Minibinder variants against a dinitrogenase iron-molybdenum cofactor biosynthesis domain-containing protein

The binder covered a surface of helices and loops rich in lysine and arginine, with a few hydrophobic side chains among them. The target was a dinitrogenase iron-molybdenum cofactor biosynthesis domain-containing protein, and the binder had 76 residues. No experiment stands behind these structures or outcomes; all are predictions.

Target sequence: MITRERGISMTGKIRIACATDDEETLISGHFGSAKIYMIYDIDMDTGTITFIRKVENTSPEEREHGDPEKARSVSEILKDAHVLLCCAMGKNIIRMRKKYCIVVSNETNIRNALERLRDRSNLISEQMNRGSNKDREIIRI

Starting binder: MSPREKEQLDLRLLEDLLDEFLAALAANPNFGQGDFEAFFARARASLTRNGVSPYQIGQLREVLQEDYDAAMRKRQ

A model of the two together, with the target as the first chain:
């Protein structure tokens, strides 16, 4: 664990998962129903936004009513993310707030939303510093 | 109370109820449909008293049902 002498969230990068069907815009629907998650890092010291990877939503294409298996599969896919960036809260926001910082954006273009988030990154740091406290607020940008 | 403060309060209430439900589900291997219905009836009444919208209350029910169904599949 020596490779973590300085916590990334203190002096480093915040990892953002963006739910999308087209790699360029945030979906308007349920975060867990996206075809793709685009993963970015924002460097807290420099403001640099870096694309990390595209992840296909491999949660089962099961035709179940109610979808807790999809939600769990998404959490495994996004286990290293700090922040979920979305346009609207879906029914699973209640569970997702326990693990992730949630950011809701009026801006649908992913790059534009990330730039707005970067400009307000102190809000993310404040919410992340609450740790396991369940008093985290949803950030709206 | 501001709209932002109201939103935060509502989400906290919903999260606390989900946590309570998961704990009850884990603590009682015989937790059944009657227990689910009793839990949700109490949750709905409490959320309504606190001004939580019927839409969000319905979303909570869907989430609880999903977790209940998953637990029942594991217990078979």
């Amino acid at each position: 664990m020596i490779t973590r002498e300085r916590g990334i969230s203190m002096t480093g990068k915040i990892r953002i998962a963006c739910a999308t069907d087209d790699e360029e815009t945030l979906i308007s629907g349920h975060f867990g129903s996206a075809k793709i998650y685009m993963i970015y890092d924002i460097d807290m010291d420099t403001g640099t936004i870096t694309f990390i990877r595209k992840v296909e939503n491999t949660s089962p294409e099961e035709r179940e009513h109610g979808d807790p298996e999809k939600a769990r599969s998404v959490s495994e896919i996004l286990k290293d993310a700090h922040v979920l960036l979305c346009c609207a809260m879906g029914k699973n926001i209640i569970r997702m707030r326990k693990k992730y910082c949630i950011v809701v954006s009026n801006e649908t273009n992913i790059r534009n939303a990330l730039e707005r988030l970067r400009d307000r990154s102190n809000l993310i740091s404040e919410q992340m510093n609450r740790g396991s406290n369940k008093d985290r607020e949803i950030i709206r940008i | 109370m501001s709209p932002r403060e109201k939103e935060q309060l509502d989400l906290r209430l919903l999260e606390d109820l989900l946590d309570e439900f998961l704990a009850a589900l884990a603590a009682n291997p015989n937790f059944g449909q009657g227990d689910f219905e009793a839990f949700f009836a109490r949750a709905r009444a409490s959320l309504t008293r606190n001004g939580v919208s019927p839409y969000q209350i319905g979303q909570l029910r869907e989430v609880l049902q999903e977790d209940y169904d998953a637990a029942m599949r594991k217990r078979q």

Binder L14 and L18 on helix 1 and L60 on helix 3 gathered around target I94, while binder L11 rested against target R97 and I138. Acidic residues on both helices formed salt bridges with target K91, R95, R97, K98, K134 and R140. Each trial mutated the current lead, initially this design.

Trial 1 was L14I/L18D. With this pair included, the binder was predicted to underperform the current lead. Both leucines had touched target I94, and L18 also met target R95. The variant could not be placed reliably, but branching one side chain near the backbone and making the other short and charged may have uncovered the isoleucine.

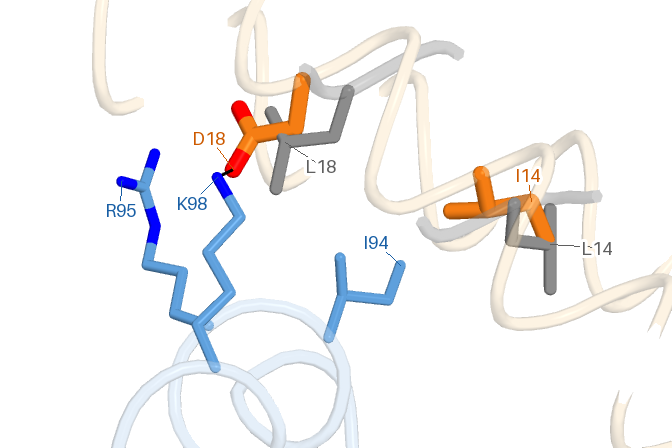
L18D and L14I beside target I94, R95 and K98, with old side chains gray, new ones orange and target residues blue. Each close-up shows one of several predicted models, with close polar atoms joined by dashes; the description keeps to bonds found in a majority of the models.

In trial 2, the R12K/D19Q variant was modelled to engage the target less strongly than the current lead. On helix 1, R12 had only grazed target R97, whereas D19 had paired with target K98 and K134. No dependable pose emerged. Neutral glutamine cannot form those salt bridges, a plausible cost.

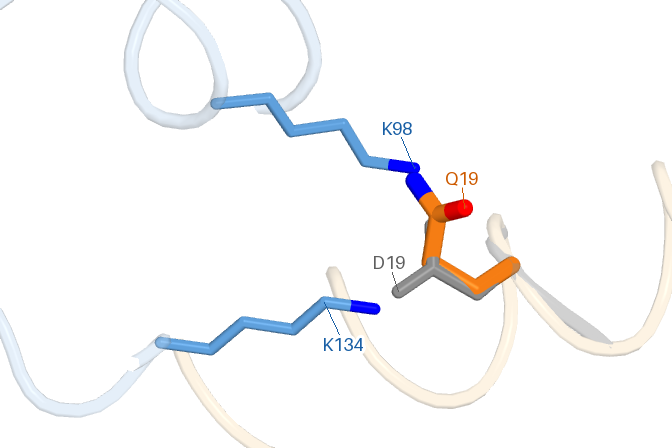
D19Q near target K98 and K134, with the variant laid onto the earlier design's pose.

For predicted binding, E15Y/V63D made the trial 3 binder inferior to the current lead. Binder E15 had formed a salt bridge with target R97, and V63 on helix 3 had lain against target R95, hydrogen bonding to it through the backbone. The new contacts were uncertain, but the mutations removed both a charge partner and a nonpolar support.

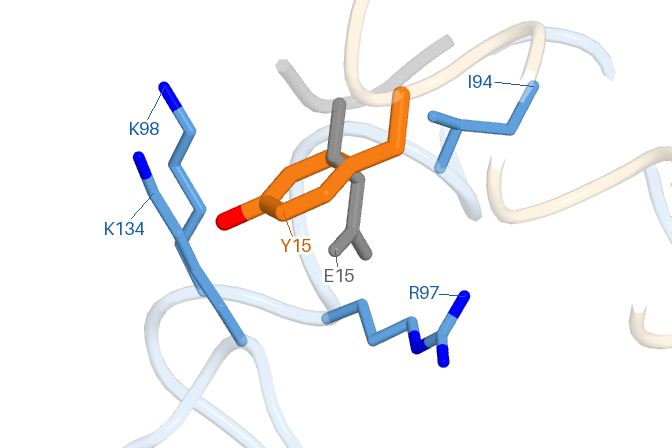
E15Y among target I94, R97, K98 and K134.

Trial 4 introduced D19E/E62W, and with both present the binder was expected to bind less well than the current lead. Its placement was unresolved. Glutamate kept the charge that had faced target K98 and K134, though at a longer reach. Tryptophan gave up the helix 3 salt bridge to target K91, and either change could have mattered.

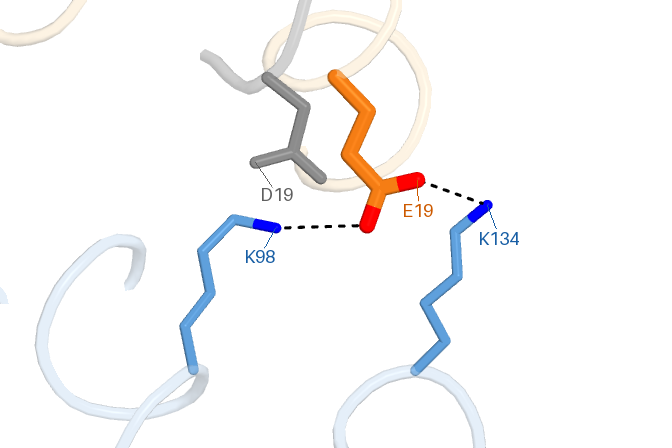
D19E beside target K98 and K134.

The L14F/L60V variant of trial 5 had weaker computed binding than the current lead. These leucines had met target I94 from separate helices. Both replacements were hydrophobic, so a bulkier ring on one side or a shorter branch on the other may have spoiled the fit, although there was no reliable pose to check.

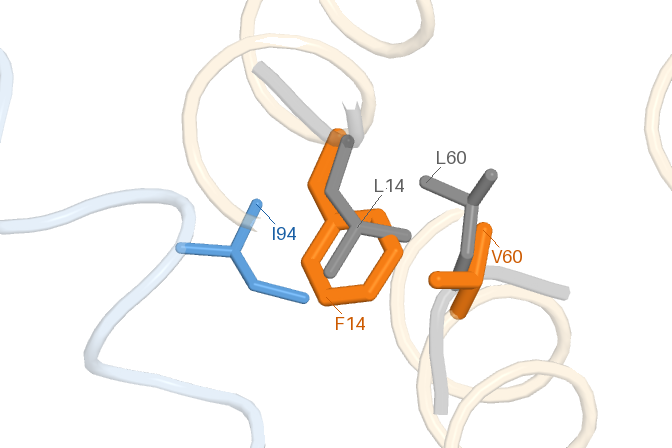
L14F and L60V around target I94.

In trial 6, E15L/D19N/L60M left the binder below the current lead in predicted affinity. The two acids had paired with target R97, K98 and K134, and binder L60 had touched target I94. The complex was poorly defined. Neutralizing two charges opposite a basic patch seemed a likely cost, but the effect of methionine could not be separated.

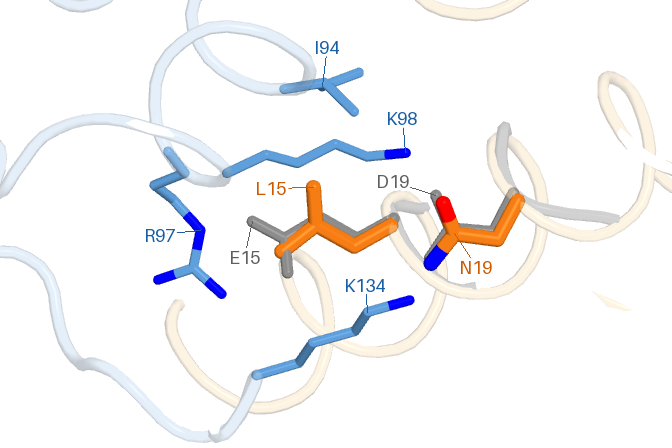
E15L and D19N overlaid on the earlier pose, with target I94, R97, K98 and K134.

With D19W/L60W included, the trial 7 binder was predicted to trail the current lead. Large indole rings replaced the aspartate serving target K98 and K134 and the leucine beside target I94. Lost charge pairing and crowding were both possible, and no trustworthy arrangement emerged to distinguish them.

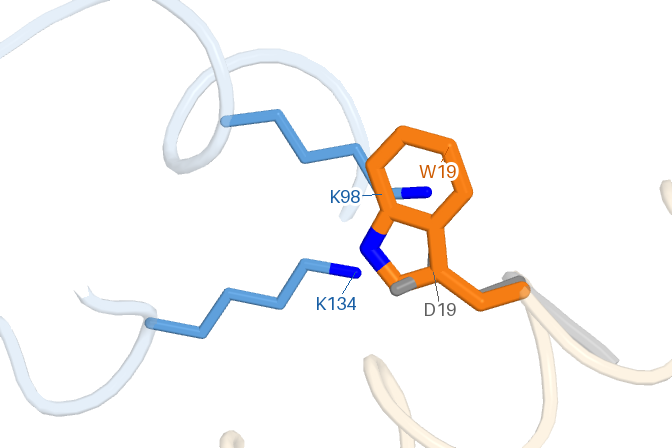
D19W superimposed on the earlier pose, near target K98 and K134.

Trial 8's variant, L14Y/E15V, engaged the target less strongly than the current lead in the prediction. Tyrosine put bulk and a hydroxyl where leucine had met target I94. Valine, a poor helix former, removed the acid paired with target R97. Either might have hurt, though the new contacts remained unknown.

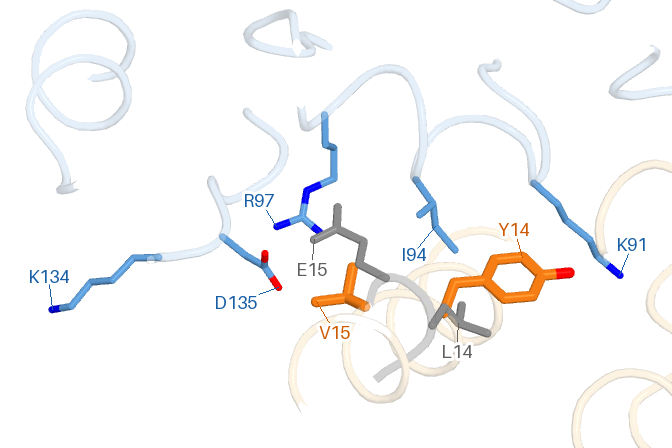
E15V and L14Y with target K91, I94, R97, K134 and D135.

In terms of modelled binding, L11F/E66K/K74V made trial 9 inferior to the current lead. Binder L11 had sat against target R97 and I138, E66 had bridged target K91 and R95, and K74 had no steady partner. The variant had no settled position. Reversing a charge opposite two basic residues probably brought repulsion, and the larger phenylalanine may also have fitted poorly.

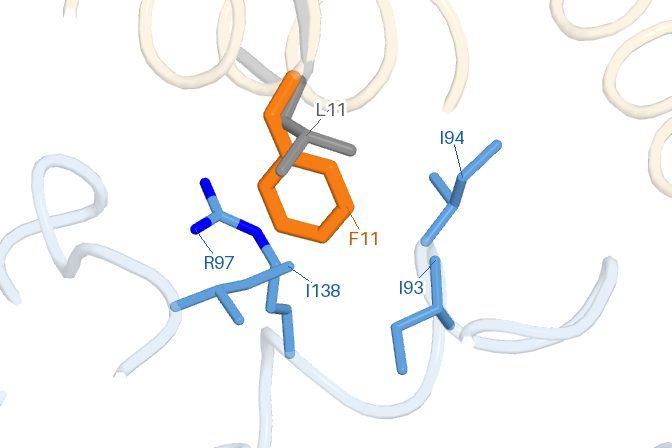
L11F laid onto the earlier pose, among target I93, I94, R97 and I138.

Trial 10 was R4A/R12N. With this pair, the binder was predicted to outbind the current lead by a wide margin, and it became the new lead. Position 4 had no steady contact before or after. Where arginine 12 had merely brushed target R97, asparagine hydrogen bonded to it and nestled against target K134. Elsewhere, binder Q8 gained a hydrogen bond to the target K134 backbone, and binder E15 and V63 reached target I94 and K91, respectively. A compact neutral amide apparently suited the space between two basic residues. Removing two positive charges may also have eased repulsion, so neither mutation could take sole credit.

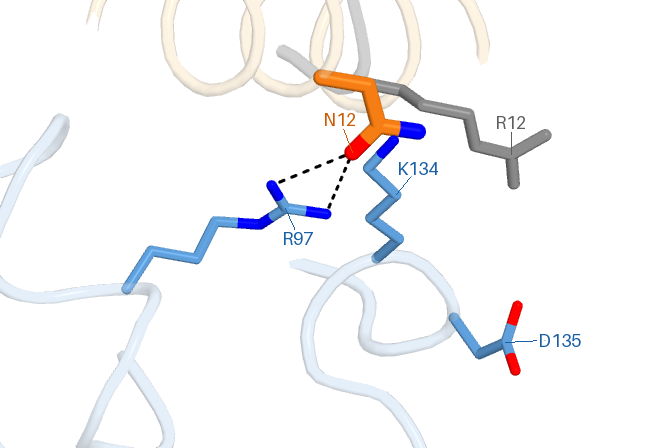
R12N beside target R97, K134 and D135.

In trial 11, the N12E/E15W/E66R variant was computed to engage the target far less strongly than the current lead. It replaced two helix 1 partners of target R97 and put a positive charge where binder E66 had paired with target K91 and R95. With no credible pose, the loss could not be divided among the three.

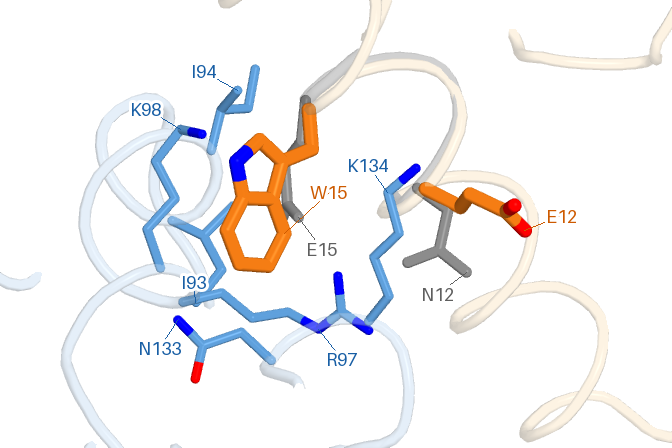
E15W and N12E overlaid on the earlier pose, with target I93, I94, R97, K98, N133 and K134.

For expected binding, E7L/N12L made the trial 12 binder far inferior to the current lead. Binder E7 had formed a salt bridge with target R140, and N12 a hydrogen bond with target R97. A leucine side chain can make neither, which may explain why the variant found no clear placement.

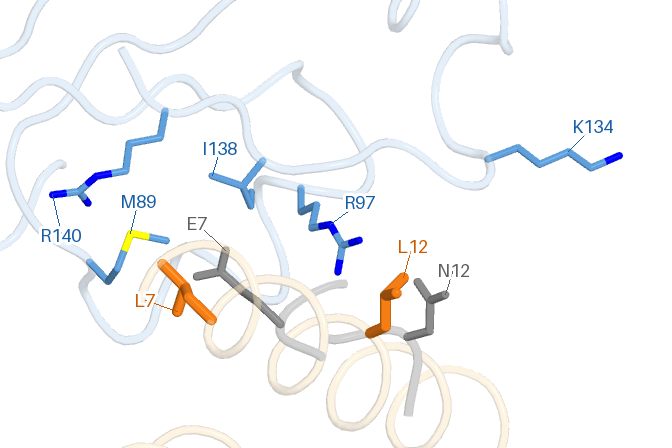
N12L and E7L with target M89, R97, K134, I138 and R140.

Trial 13 introduced P3R/L18E/S53A. With all three, the binder was predicted to outbind the current lead, and they were carried forward. Position 3 on helix 1 and position 53 in a loop had no steady target contact in either form. Position 18 exchanged its contact with target I94 for salt bridges to target R95 and K98, while binder Q8 and L11 gained contacts with target D135 and I93, respectively. The new charge pairs offered the most direct explanation, though L18E was not tested alone. The aspartate of trial 1 may have been too short for them, but it also came with L14I and an earlier lead.

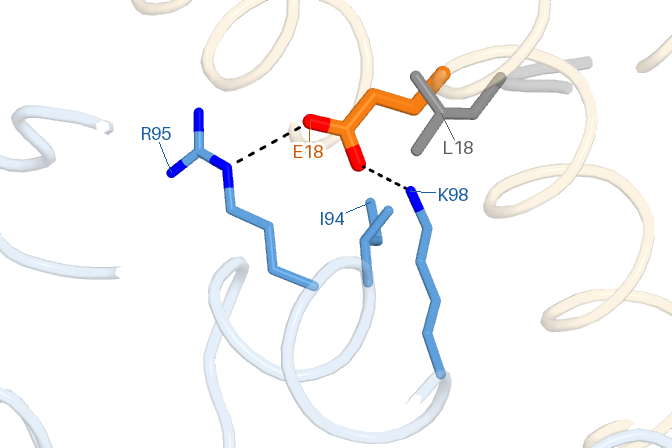
L18E beside target I94, R95 and K98.

The E5A/N12R variant of trial 14 had far weaker predicted binding than the current lead. Position 5 stayed off the interface. Binder N12 had by now been hydrogen bonding to both target R97 and the K134 backbone. Arginine still touched K134 but lost both bonds. Its new salt bridge to target D135, and another from binder D19 to target K134, apparently did not compensate.

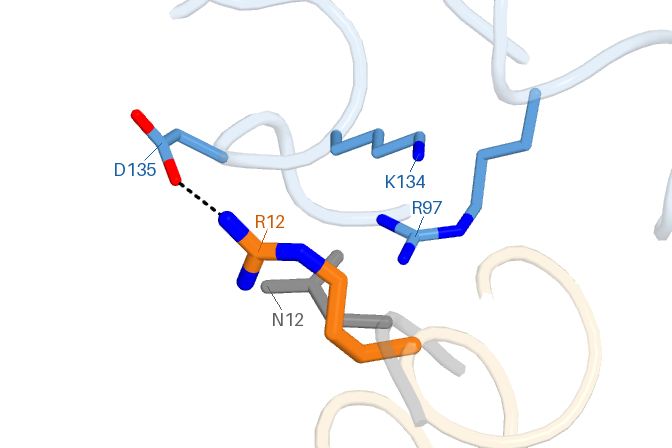
N12R among target R97, K134 and D135.

In trial 15, N12R/A45R/E62D left the binder far below the current lead in modelled affinity. Arginine 12 only skimmed target R97 and K134, the shorter acid at 62 lost its salt bridge to target K91, and position 45 on helix 2 remained without a steady partner. Binder D19 again gained target K134, but binder Q8 lost its hold on target K134 and D135, and binder L11 left target I138. The recurring loss with N12R suggested that asparagine helped seat helix 1.

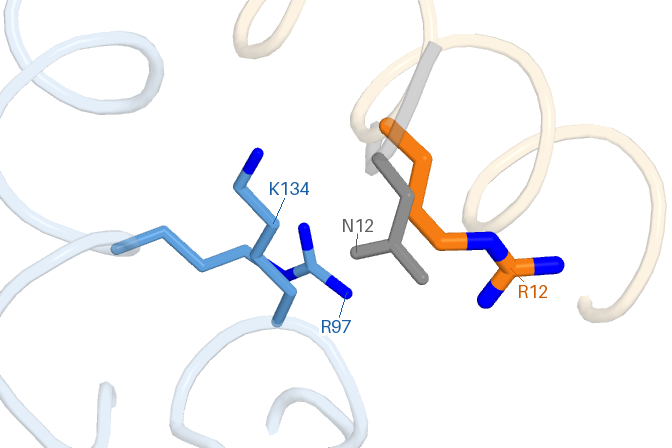
N12R near target R97 and K134.

With Q8R/E15G/D67E included, the trial 16 binder was predicted to fall far short of the current lead. Binder Q8 had contacted target K134 and D135, E15 had lain across target I94, R97 and K98, and D67 had paired with target R95. The new geometry was uncertain. Glycine was a reasonable suspect, since it removes a well-connected side chain and destabilizes helices.

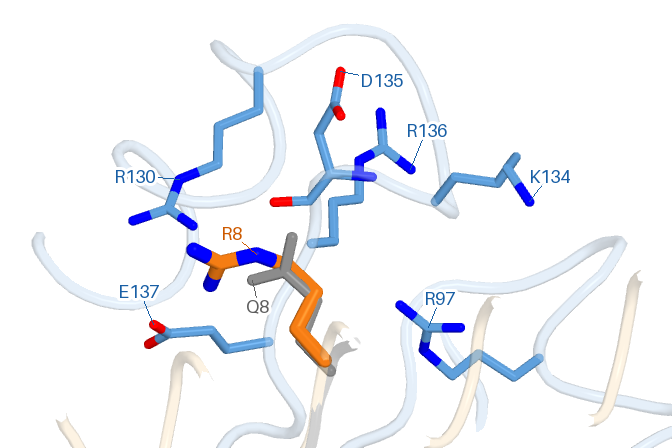
Q8R laid onto the earlier pose, with target R97, R130, K134, D135, R136 and E137.

In trial 17, the Q8R/K74M variant was computed to engage the target more strongly than the current lead, and replaced it. Arginine 8 kept the hydrogen bond to the target K134 backbone and stretched along target K134, D135 and R136. Methionine 74 gave up a salt bridge that the lead's lysine had made with target E69. Broader packing by the long arginine plausibly helped, though it was not isolated. The result also pointed toward E15G or D67E as the trouble in trial 16.

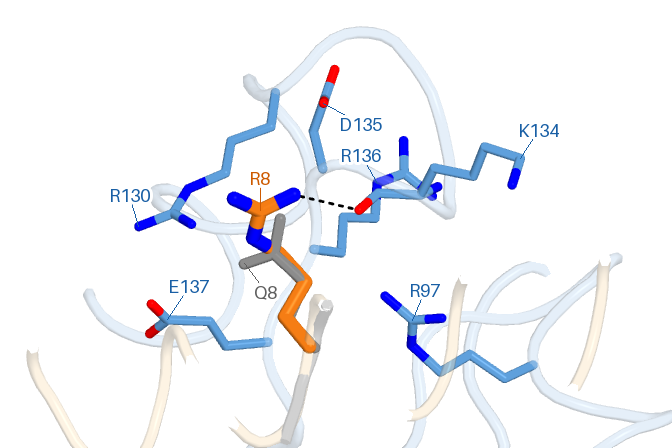
Q8R beside target R97, R130, K134, D135, R136 and E137.

For predicted binding, N12D/D67E made the trial 18 binder far inferior to the current lead. Aspartate resembles asparagine in size and might attract target R97, but it cannot donate a hydrogen bond to the target K134 backbone. Lengthening binder D67 may also have disturbed its salt bridge with target R95. No reliable pose was available to decide between these readings.

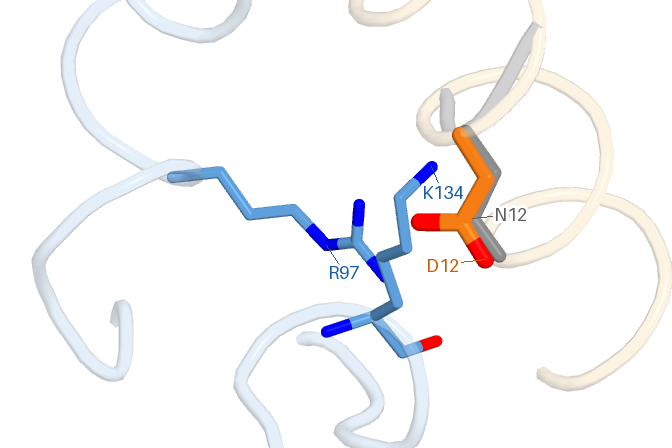
N12D superimposed on the earlier pose, near target R97 and K134.

The best design of the series was the trial 17 variant, which carried P3R/R4A/Q8R/R12N/L18E/S53A/K74M and ranked far above the start, with a confidently predicted interface.

Final binder: MSRAEKERLDLNLLEDLEDEFLAALAANPNFGQGDFEAFFARARASLTRNGVAPYQIGQLREVLQEDYDAAMRMRQ

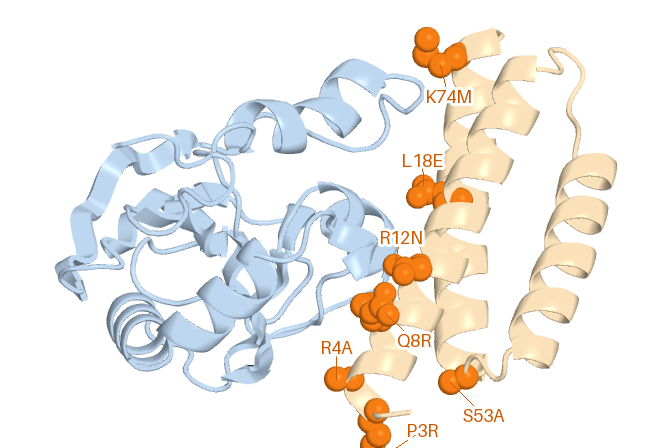
The whole final complex, with the target pale blue, the binder pale orange and side chains that differ from the start as orange spheres.

Overall, the predictions favored a small hydrophobic center bordered by acids. Binder L14 and L60 covered target I94, binder L11 met target I93, R97 and I138, and binder V63 lay against target K91 and R95. On helix 1, E7 paired with target R140, E15 with R97, D16 with K134, E18 with R95 and K98, and D19 with K98. On helix 3, E62, E66 and D67 together served target K91 and R95. Near the target K134 backbone, the preferred residues were hydrogen bond donors: a long arginine at binder position 8 and a compact asparagine at 12.

The predictions disfavored every variant that replaced N12, as well as those that put aromatic rings at binder positions 11, 14 or 60, or neutralized or reversed the interface acids. Variants that changed the length of the acid at 19, 62 or 67 also fell behind. Because mutations always came in groups, each of these single-position preferences remained an inference.